The target is an AraC family transcriptional regulator from Clostridium perfringens, possibly a single domain of it.

Target sequence: MVREIINYLKENYKEEISIDHICNHVAFSKYYTCRTFKKVTGQTILDYINHIRCINARNLILYNGYTISESAYKSGFNNLSYFSKTYKKYMGLLPSEEKNT

The site is mostly helical. It takes in the target's Val2, Arg3, Ile6 and Lys10, the stretch from Lys39 to Gln43, the helix face from Tyr48 to Asn59, and Tyr90 and Met91.

The binder is a nanobody, starting from this sequence: QVQLQESGGGLVQAGGSLRVSCAASGRTFGIVAMAWFRQAPGKEREFLAAMILEVFEQYGDSVRGRFTISRDYAKNSVDLQLDGLRPEDTAVYYCAAKRGPVGRLRPSEFDYWGQGTQVTVSS

Structure prediction before any mutation:
């Protein structure tokens, strides 16, 4: 179940994701799916999506020549303030700090 | 809490290939990244590659295009394929793992380390 969810998120994180669609995909209840995912991974499904989105955004900033705003948008974020806060939470630094290696 | 065991090192001719493997055991809950580093005699530890959240790969500049990191779910290992080996690739190759934010993947950020596997490339 959990690996199936991670594979689904890897393929779909750039788009809007519904927890109900994930639960239908793995054929388990919403409660059991969310509880089991957090128990196994240590993160909620939403946390995991945001984590994946931030890693993708870093690759766009560092290796693909995109601006911070372009990278956020292309990674599935629609709010730059939320992106910056979320990015610092999961990556340990602000997006603007990435090129200050 | 987390034990890392490297394998697959050895002696190889220049231009050759090796595959090194890192098996993780123990409490792997919350590991955000598993990475490969190397250390040649008299040099600092060098970042080679990382597998982040089991789905993203990152490479050091010196090895980009020659080394490939991958996850082997059957063996529960993170492997590094070393291609186009040169004498300057001679080093001890270390597996490491970390929790917390992804960060800059510097050696000081990694909580768990294997004992290393020797790779020797002869000319």
């Amino acid at each position: 179940m959990v690996r199936e969810i991670i594979n689904y998120l890897k393929e779909n994180y750039k788009e809007e994701i519904s927890i109900d669609h994930i639960c239908n995909h793995v054929a388990f209840s919403k409660y059991y799916t969310c509880r089991t995912f957090k128990k196994v991974t240590g993160q909620t499904i939403l946390d995991y999506i945001n984590h994946i989105r931030c890693i993708n955004a870093r690759n766009l900033i560092l290796y693909n020549g995109y601006t911070i705003s372009e990278s956020a948008y292309k990674s599935g974020f629609n709010n730059l303030s939320y992106f910056s806060k979320t990015y610092k939470k999961y990556m340990g630094l602000l997006p603007s700090e990435e090129k200050n290696t | 809490q987390v034990q890392l065991q490297e394998s697959g090192g050895g002696l190889v001719q220049a231009g050759g290939s090796l595959r090194v493997s890192c098996a993780a055991s123990g409490r792997t809950f919350g590991i955000v990244a598993m990475a490969w580093f190397r250390q040649a005699p008299g040099k600092e530890r060098e970042f080679l590659a990382a597998m982040i959240l089991e789905v993203f790969e990152q490479y050091g500049d010196s090895v980009r295009g020659r080394f490939t990191i991958s996850r082997d779910y059957a063996k529960n290992s993170v492997d590094l394929q070393l291609d186009g080996l040169r004498p300057e690739d001679t080093a001890v190759y270390y597996c490491a793992a970390k929790r917390g934010p992804v960060g800059r993947l510097r050696p000081s950020e990694f909580d768990y380390w294997g004992q290393g596997t020797q790779v020797t490339v002869s000319s």

Numbering runs sequentially along each chain, not by an antibody scheme. All structures and effects come from comparing computed models, and none is measured. Each mutant is built on, and judged against, the best design so far, called the incumbent.

Problem: True or false: F29T with L53P strengthens predicted binding.

Solution: False; it gets far weaker, and no reliable pose emerges. In the starting design, Phe29 in CDR1 rests on target Val40 and Gly42. Leu53 in CDR2 lies against target Tyr48, His51 and Ile55, and its backbone hydrogen-bonds to Tyr48. Threonine offers less nonpolar surface and proline constrains the backbone, so either could be responsible.

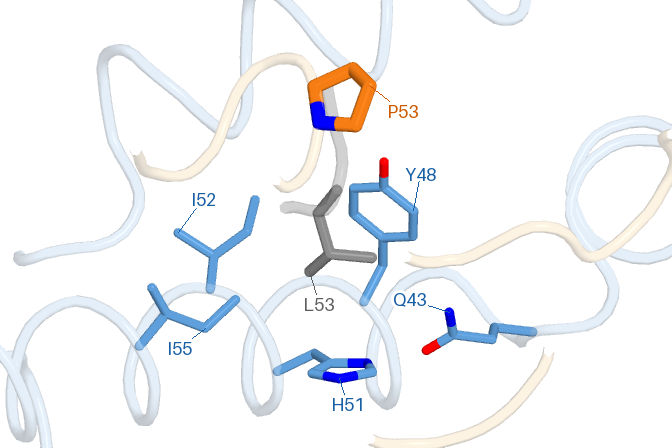
L53P, laid onto the earlier pose near target Tyr48, His51 and Ile55, with the old side chain gray, the new one orange and target residues blue. These views use one predicted model apiece and draw its polar contacts as dashes; the text goes by what most predictions agree on, which may be fewer bonds.

Problem: Should V102N be prioritized when choosing binders to make?

Solution: Yes; predicted binding rises, and this becomes the incumbent. In CDR3, Asn102 keeps valine's backbone hydrogen bond to target Tyr90 but gives up its packing on Met91. Elsewhere, binder Gly30 gains a backbone bond to target Thr41 and binder Val32 reaches His51, while Pro101 and Gly103 lose contacts with target Met91. The benefit may come from this resettling, since asparagine itself adds no contact.

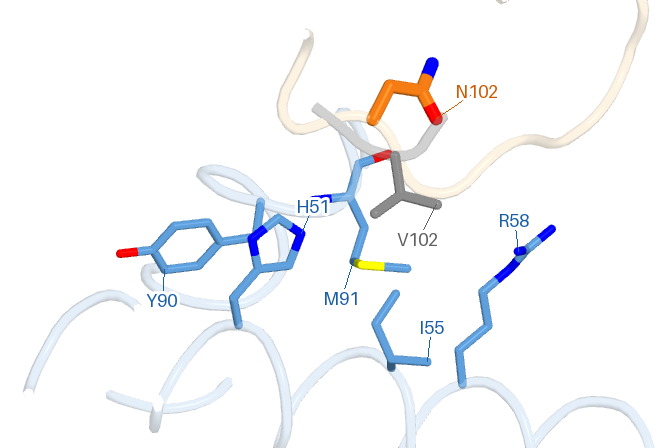
V102N beside target Tyr90 and Met91.

Problem: Would F29Y with I31S help or hurt the modelled interaction?

Solution: Help, greatly, and both mutations are carried forward. Phe29 touched only target Val40, whereas Tyr29 spreads across Val2, Ile6, Val40 and Thr41. An aromatic ring with a polar tip plausibly suits this largely nonpolar patch. Position 31 makes no steady contact either way, which points toward tyrosine, although the pair is not separated.

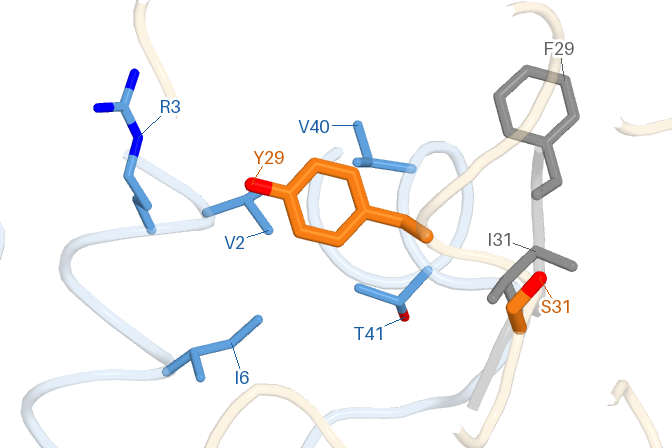
F29Y and I31S near target Val2, Ile6, Val40 and Thr41, with the old binder laid onto the new pose.

Problem: Is G103L expected to bind worse than the incumbent?

Solution: Yes, much worse. Gly103 in CDR3 only grazes target Ile55, Arg58 and Met91. Leucine packs against Ile55 and Met91, but binder Asn102 loses its contact with Met91. The loop probably needs glycine's small size or flexibility more than extra packing.

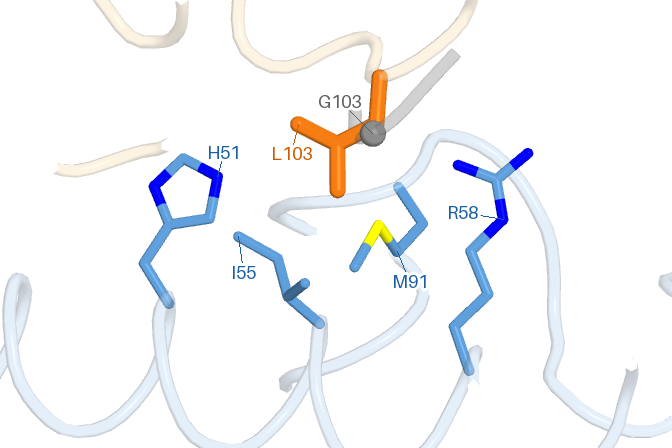
G103L among target Ile55, Arg58 and Met91.

Problem: True or false: G100S with G103L improves predicted binding.

Solution: False; it falls sharply. Position 100 has no steady target contact as either residue. Leu103 again meets target Ile55 and Met91, and the backbone bond from binder Asn102 to target Tyr90 disappears. Serine does not rescue the leucine.

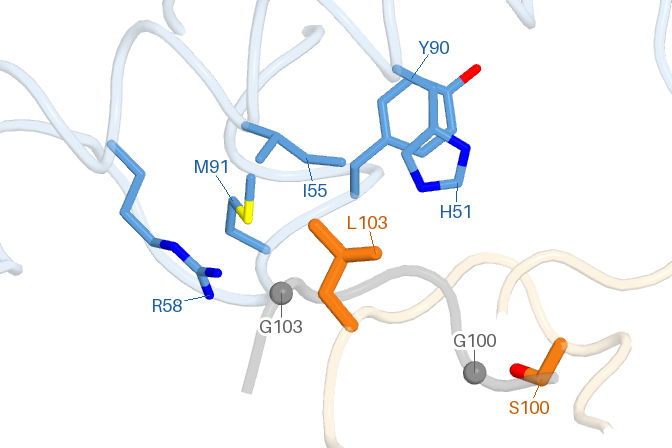
G100S and G103L with target Ile55, Tyr90 and Met91.

Problem: Does V32F with E54W deserve priority?

Solution: No; predicted binding drops steeply. Phe32 in CDR1 adds target Ile55 to valine's contact with His51, while Trp54 in CDR2 merely brushes Tyr48 and the Ile6 that glutamate packed against. CDR3 loses its hydrogen bonds to target His51 and Tyr90. The added bulk may displace that loop, but neither mutation is isolated.

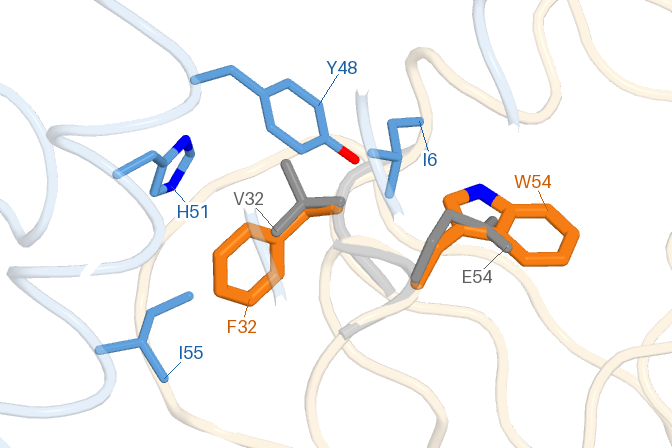
V32F and E54W near target Ile6, Tyr48, His51 and Ile55.

Problem: Would E54W with G103L help or hurt in the model?

Solution: Hurt. Trp54 keeps glutamate's contact with target Ile6. Leu103 lies against target His51, Ile55 and Met91 and takes over the backbone bond to Tyr90, while binder Asn102 loses its contacts. The setback is smaller than with G103L alone, hinting that tryptophan offsets some damage.

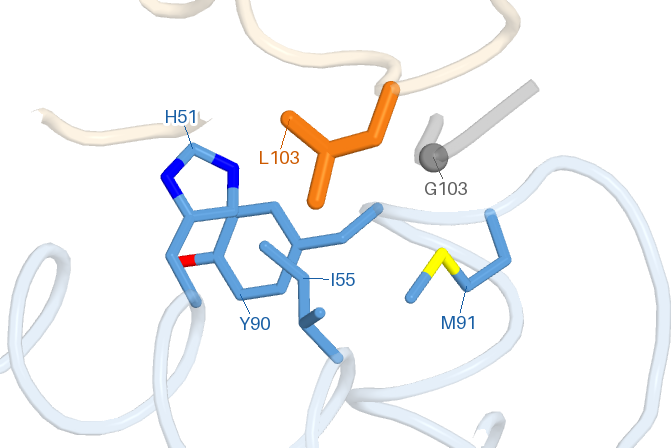
G103L against target His51, Ile55, Tyr90 and Met91.

Problem: Should the R106K mutant be expected to bind worse than the incumbent?

Solution: Yes, far worse. Neither side chain at this CDR3 position steadily touches the target, and the charge is conserved. Yet binder Pro101 and Asn102 lose their backbone bonds to target His51 and Tyr90. Arginine may support the loop's shape, though its contacts offer no direct explanation.

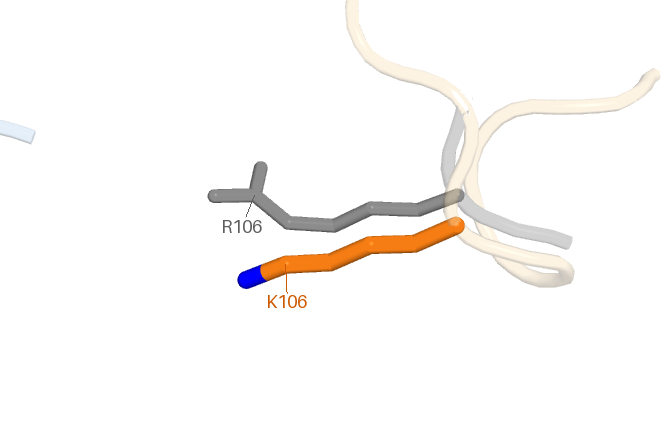
R106K, with no target residue close enough to draw.

Problem: True or false: Y29G with L53R tightens predicted binding.

Solution: False; it weakens greatly, with no dependable pose. Glycine removes the ring covering target Val2, Ile6, Val40 and Thr41. Arginine puts a charge where leucine nestled against target Tyr48, His51 and Ile52. Either change could undo the fit.

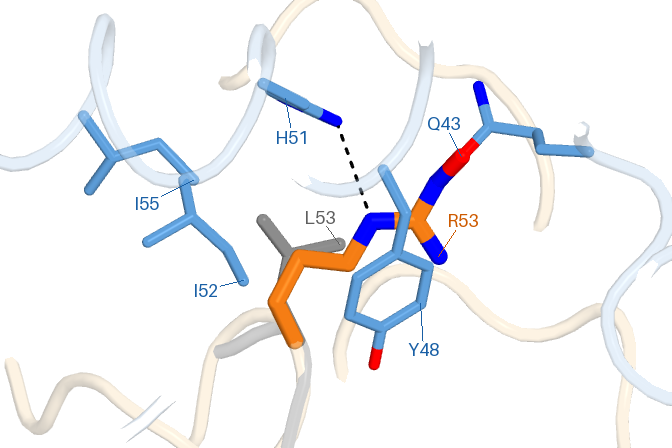
L53R near target Tyr48, His51 and Ile52.

Problem: Is E54W with G100S worth prioritizing?

Solution: Yes; predicted binding improves, and the pair enters the incumbent. Trp54 packs on target Ile6 as glutamate did, perhaps a better match for that nonpolar side chain. Ser100 makes no steady contact, but binder Gly103 gains a backbone hydrogen bond to target Arg58. The credit cannot be divided. Both mutations appeared in unsuccessful mutants, so a failed pair need not condemn each member.

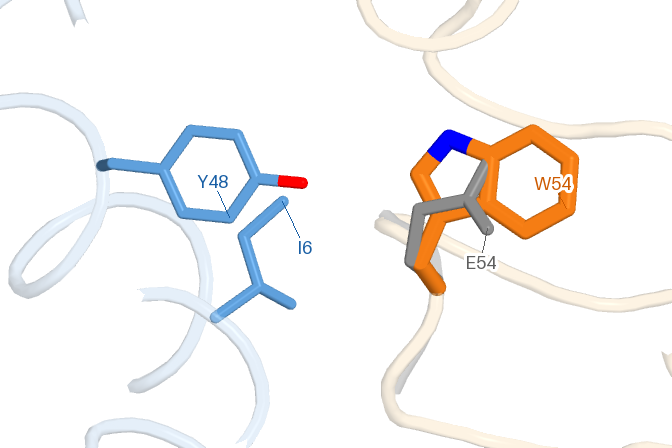
E54W beside target Ile6 and Tyr48.

Problem: Would G103I with R104L help or hurt predicted binding?

Solution: Hurt, badly. Ile103 trades glycine's hydrogen bond to target Arg58 for packing on Ile55, Arg58 and Met91. Leu104 loses arginine's faint contacts with target Arg58, Met91 and Leu93, and the backbone bond to Tyr90 goes too. This fits crowding at position 103, although R104L may contribute.

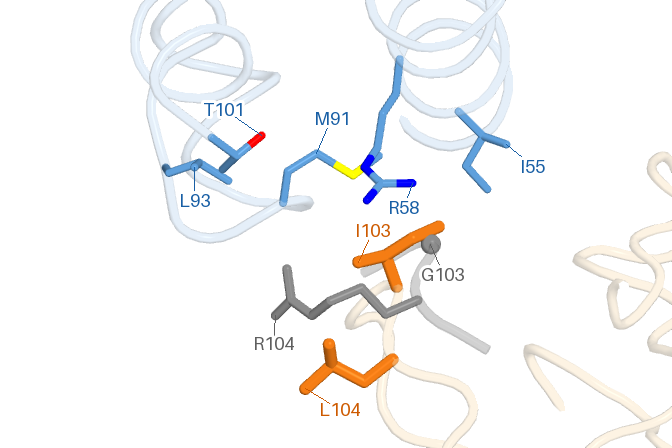
G103I and R104L near target Ile55, Arg58, Met91 and Leu93.

Problem: Is R27E with L53Q predicted to bind worse than the incumbent?

Solution: Yes, much worse, and its placement is uncertain. Arg27 in CDR1 hydrogen-bonds to the backbone of target Lys39 and Val40, and glutamate cannot donate such bonds. Glutamine also makes position 53 polar where leucine met target Tyr48, His51 and Ile52. Both are plausible causes.

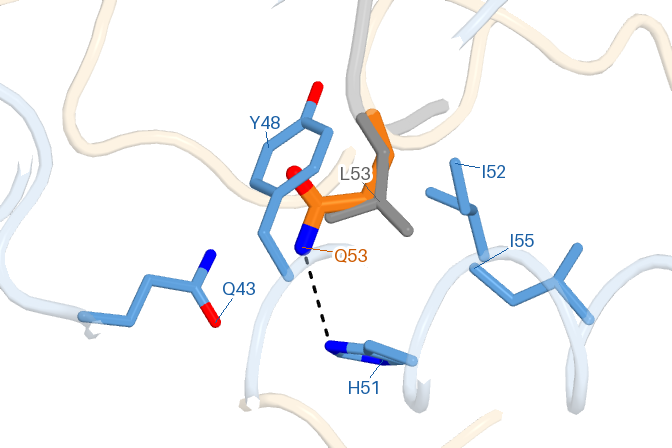
L53Q near target Tyr48, His51 and Ile52.

Problem: True or false: Y29L with R106L strengthens modelled binding.

Solution: False; it becomes far weaker. Tyr29 covers target Val2, Arg3, Ile6, Val40 and Thr41, but leucine reaches only Val2 and Val40. Position 106 still makes no steady contact, yet CDR3 loses contacts with target Tyr90 and Met91, echoing R106K.

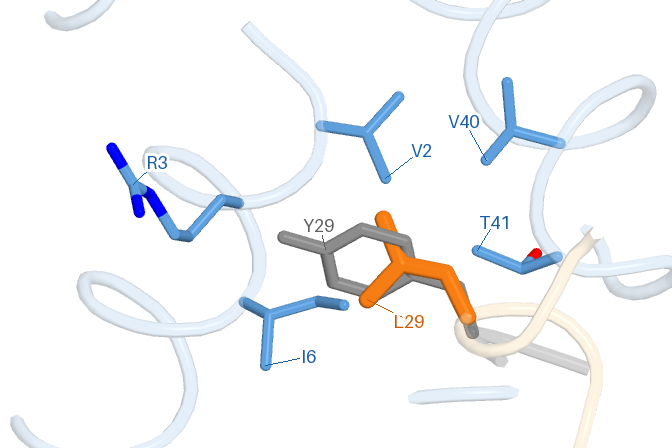
Y29L near target Val2, Arg3, Ile6, Val40 and Thr41.

Problem: Should Y29S with N102L move up the queue?

Solution: No; expected binding falls a long way. Of tyrosine's partners, Ser29 retains only target Val40. Leu102 just skims target Lys89 and Tyr90, losing asparagine's backbone bond to Tyr90 and its packing on Met91. Both loops give up contacts, so the blame may be shared.

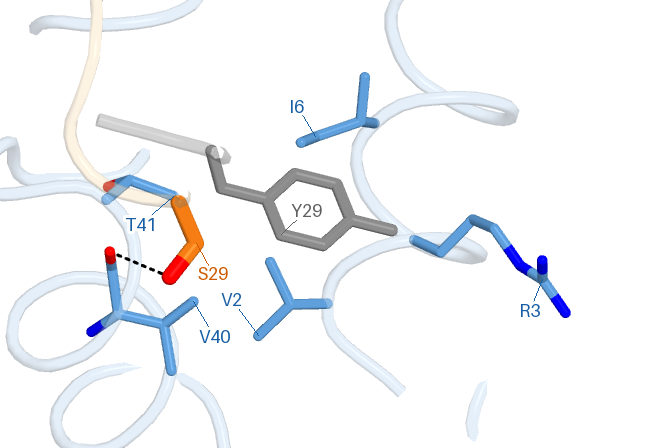
Y29S near target Val2, Ile6, Val40 and Thr41.

Problem: Would Y29L alone help or hurt the predicted interaction?

Solution: Hurt, severely. Leucine keeps target Val2, Arg3 and Val40 but misses Ile6 and Thr41, and a new bond from binder Arg71 to target Asn7 does not compensate. This isolates position 29: hydrophobicity alone seems insufficient without tyrosine's reach.

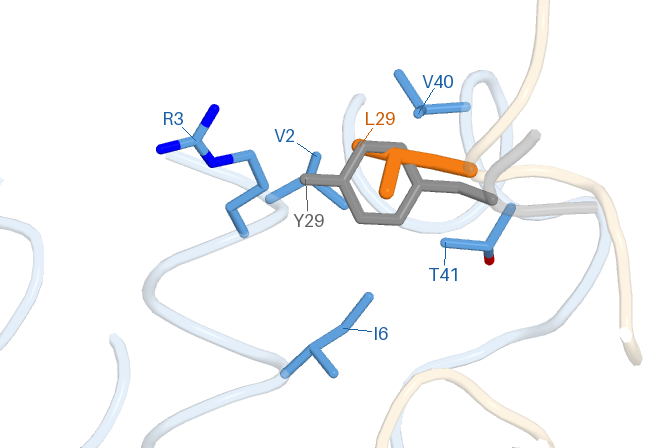
Y29L with target Val2, Arg3, Ile6, Val40 and Thr41.

Problem: Should we expect G30S with V55Y to bind worse than the incumbent?

Solution: Yes, far worse, with no trustworthy pose. Gly30 sits lightly against target Val40 and Thr41, while Val55 in CDR2 fits against target Lys10 and Ile52. Both replacements are larger and may not fit, but no new contacts can confirm this.

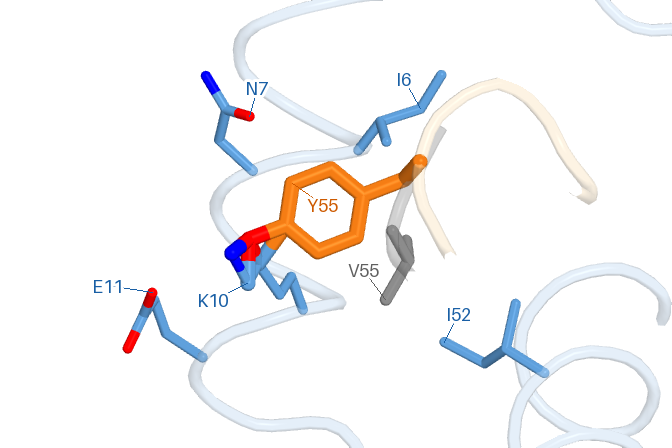
V55Y near target Ile6, Lys10 and Ile52.

Problem: True or false: F56Y with N102L raises predicted affinity.

Solution: False; it drops greatly. Phe56 in CDR2 lies against target Tyr13, Ile52, Ile55 and Asn56. Tyrosine keeps most of that packing and hydrogen-bonds to Tyr13 and Asn56. However, Leu102 again loses the backbone bond to target Tyr90, and binder Pro101 loses its bond to His51. N102L is the recurring suspect, though it is never tested alone.

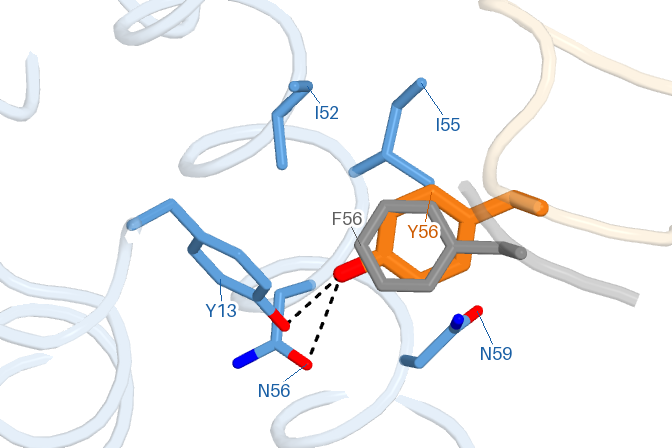
F56Y among target Tyr13, Ile52, Ile55 and Asn56.

Problem: Does I52L merit priority?

Solution: No; predicted binding declines. Both residues at this CDR2 position touch target Ile55. With leucine, the backbone bond to target Tyr90 shifts from binder Asn102 to Gly103, and binder Tyr29 loses target Thr41. The different branching may nudge the neighboring loops.

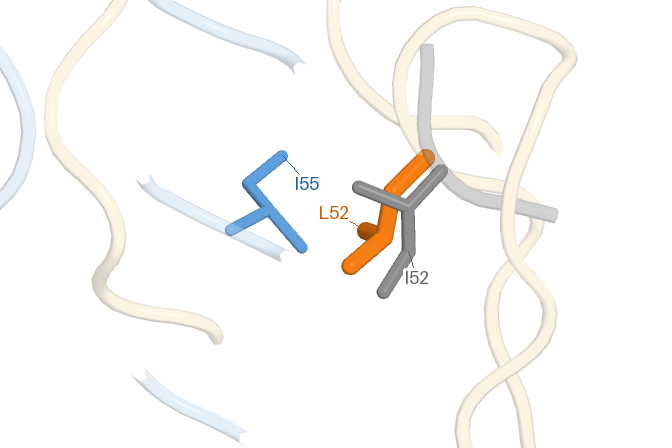
I52L against target Ile55.

The best design overall carries F29Y, I31S, E54W, G100S and V102N. It has a confidently modelled interface and is predicted to bind far better than the start.

Final sequence: QVQLQESGGGLVQAGGSLRVSCAASGRTYGSVAMAWFRQAPGKEREFLAAMILWVFEQYGDSVRGRFTISRDYAKNSVDLQLDGLRPEDTAVYYCAAKRSPNGRLRPSEFDYWGQGTQVTVSS

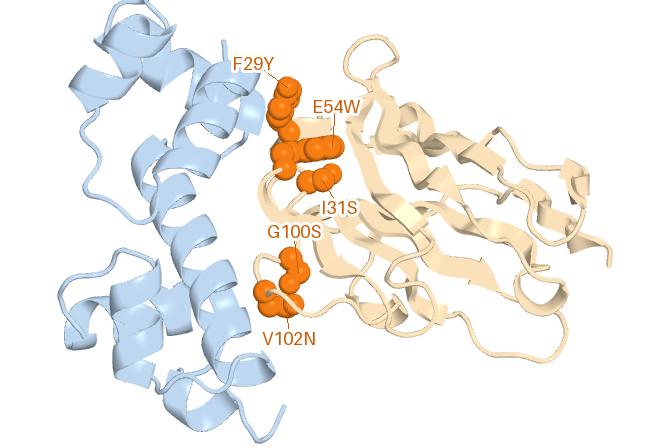
The final complex, with the target pale blue, the binder pale orange and side chains that differ from the start as orange spheres.

For this target, the predictions favor tyrosine at binder position 29, spanning the patch around target Val2, Ile6 and Val40, with Arg27 bonding to the backbone nearby. Along target Tyr48 to Asn56, they favor nonpolar side chains: Val32, Ile52, Leu53, Val55 and Phe56, with Trp54 beside target Ile6. Several of these preferences rest only on paired mutations.

In CDR3, they favor backbone hydrogen bonds from Pro101, Asn102 and Gly103 to target His51, Tyr90 and Arg58, respectively. They disfavor smaller residues at 29, bulk at 103 and replacement of Arg106, and every pair that changes Leu53 loses a reliable pose. Added contacts are a poor guide here when they come at the expense of CDR3's backbone bonds.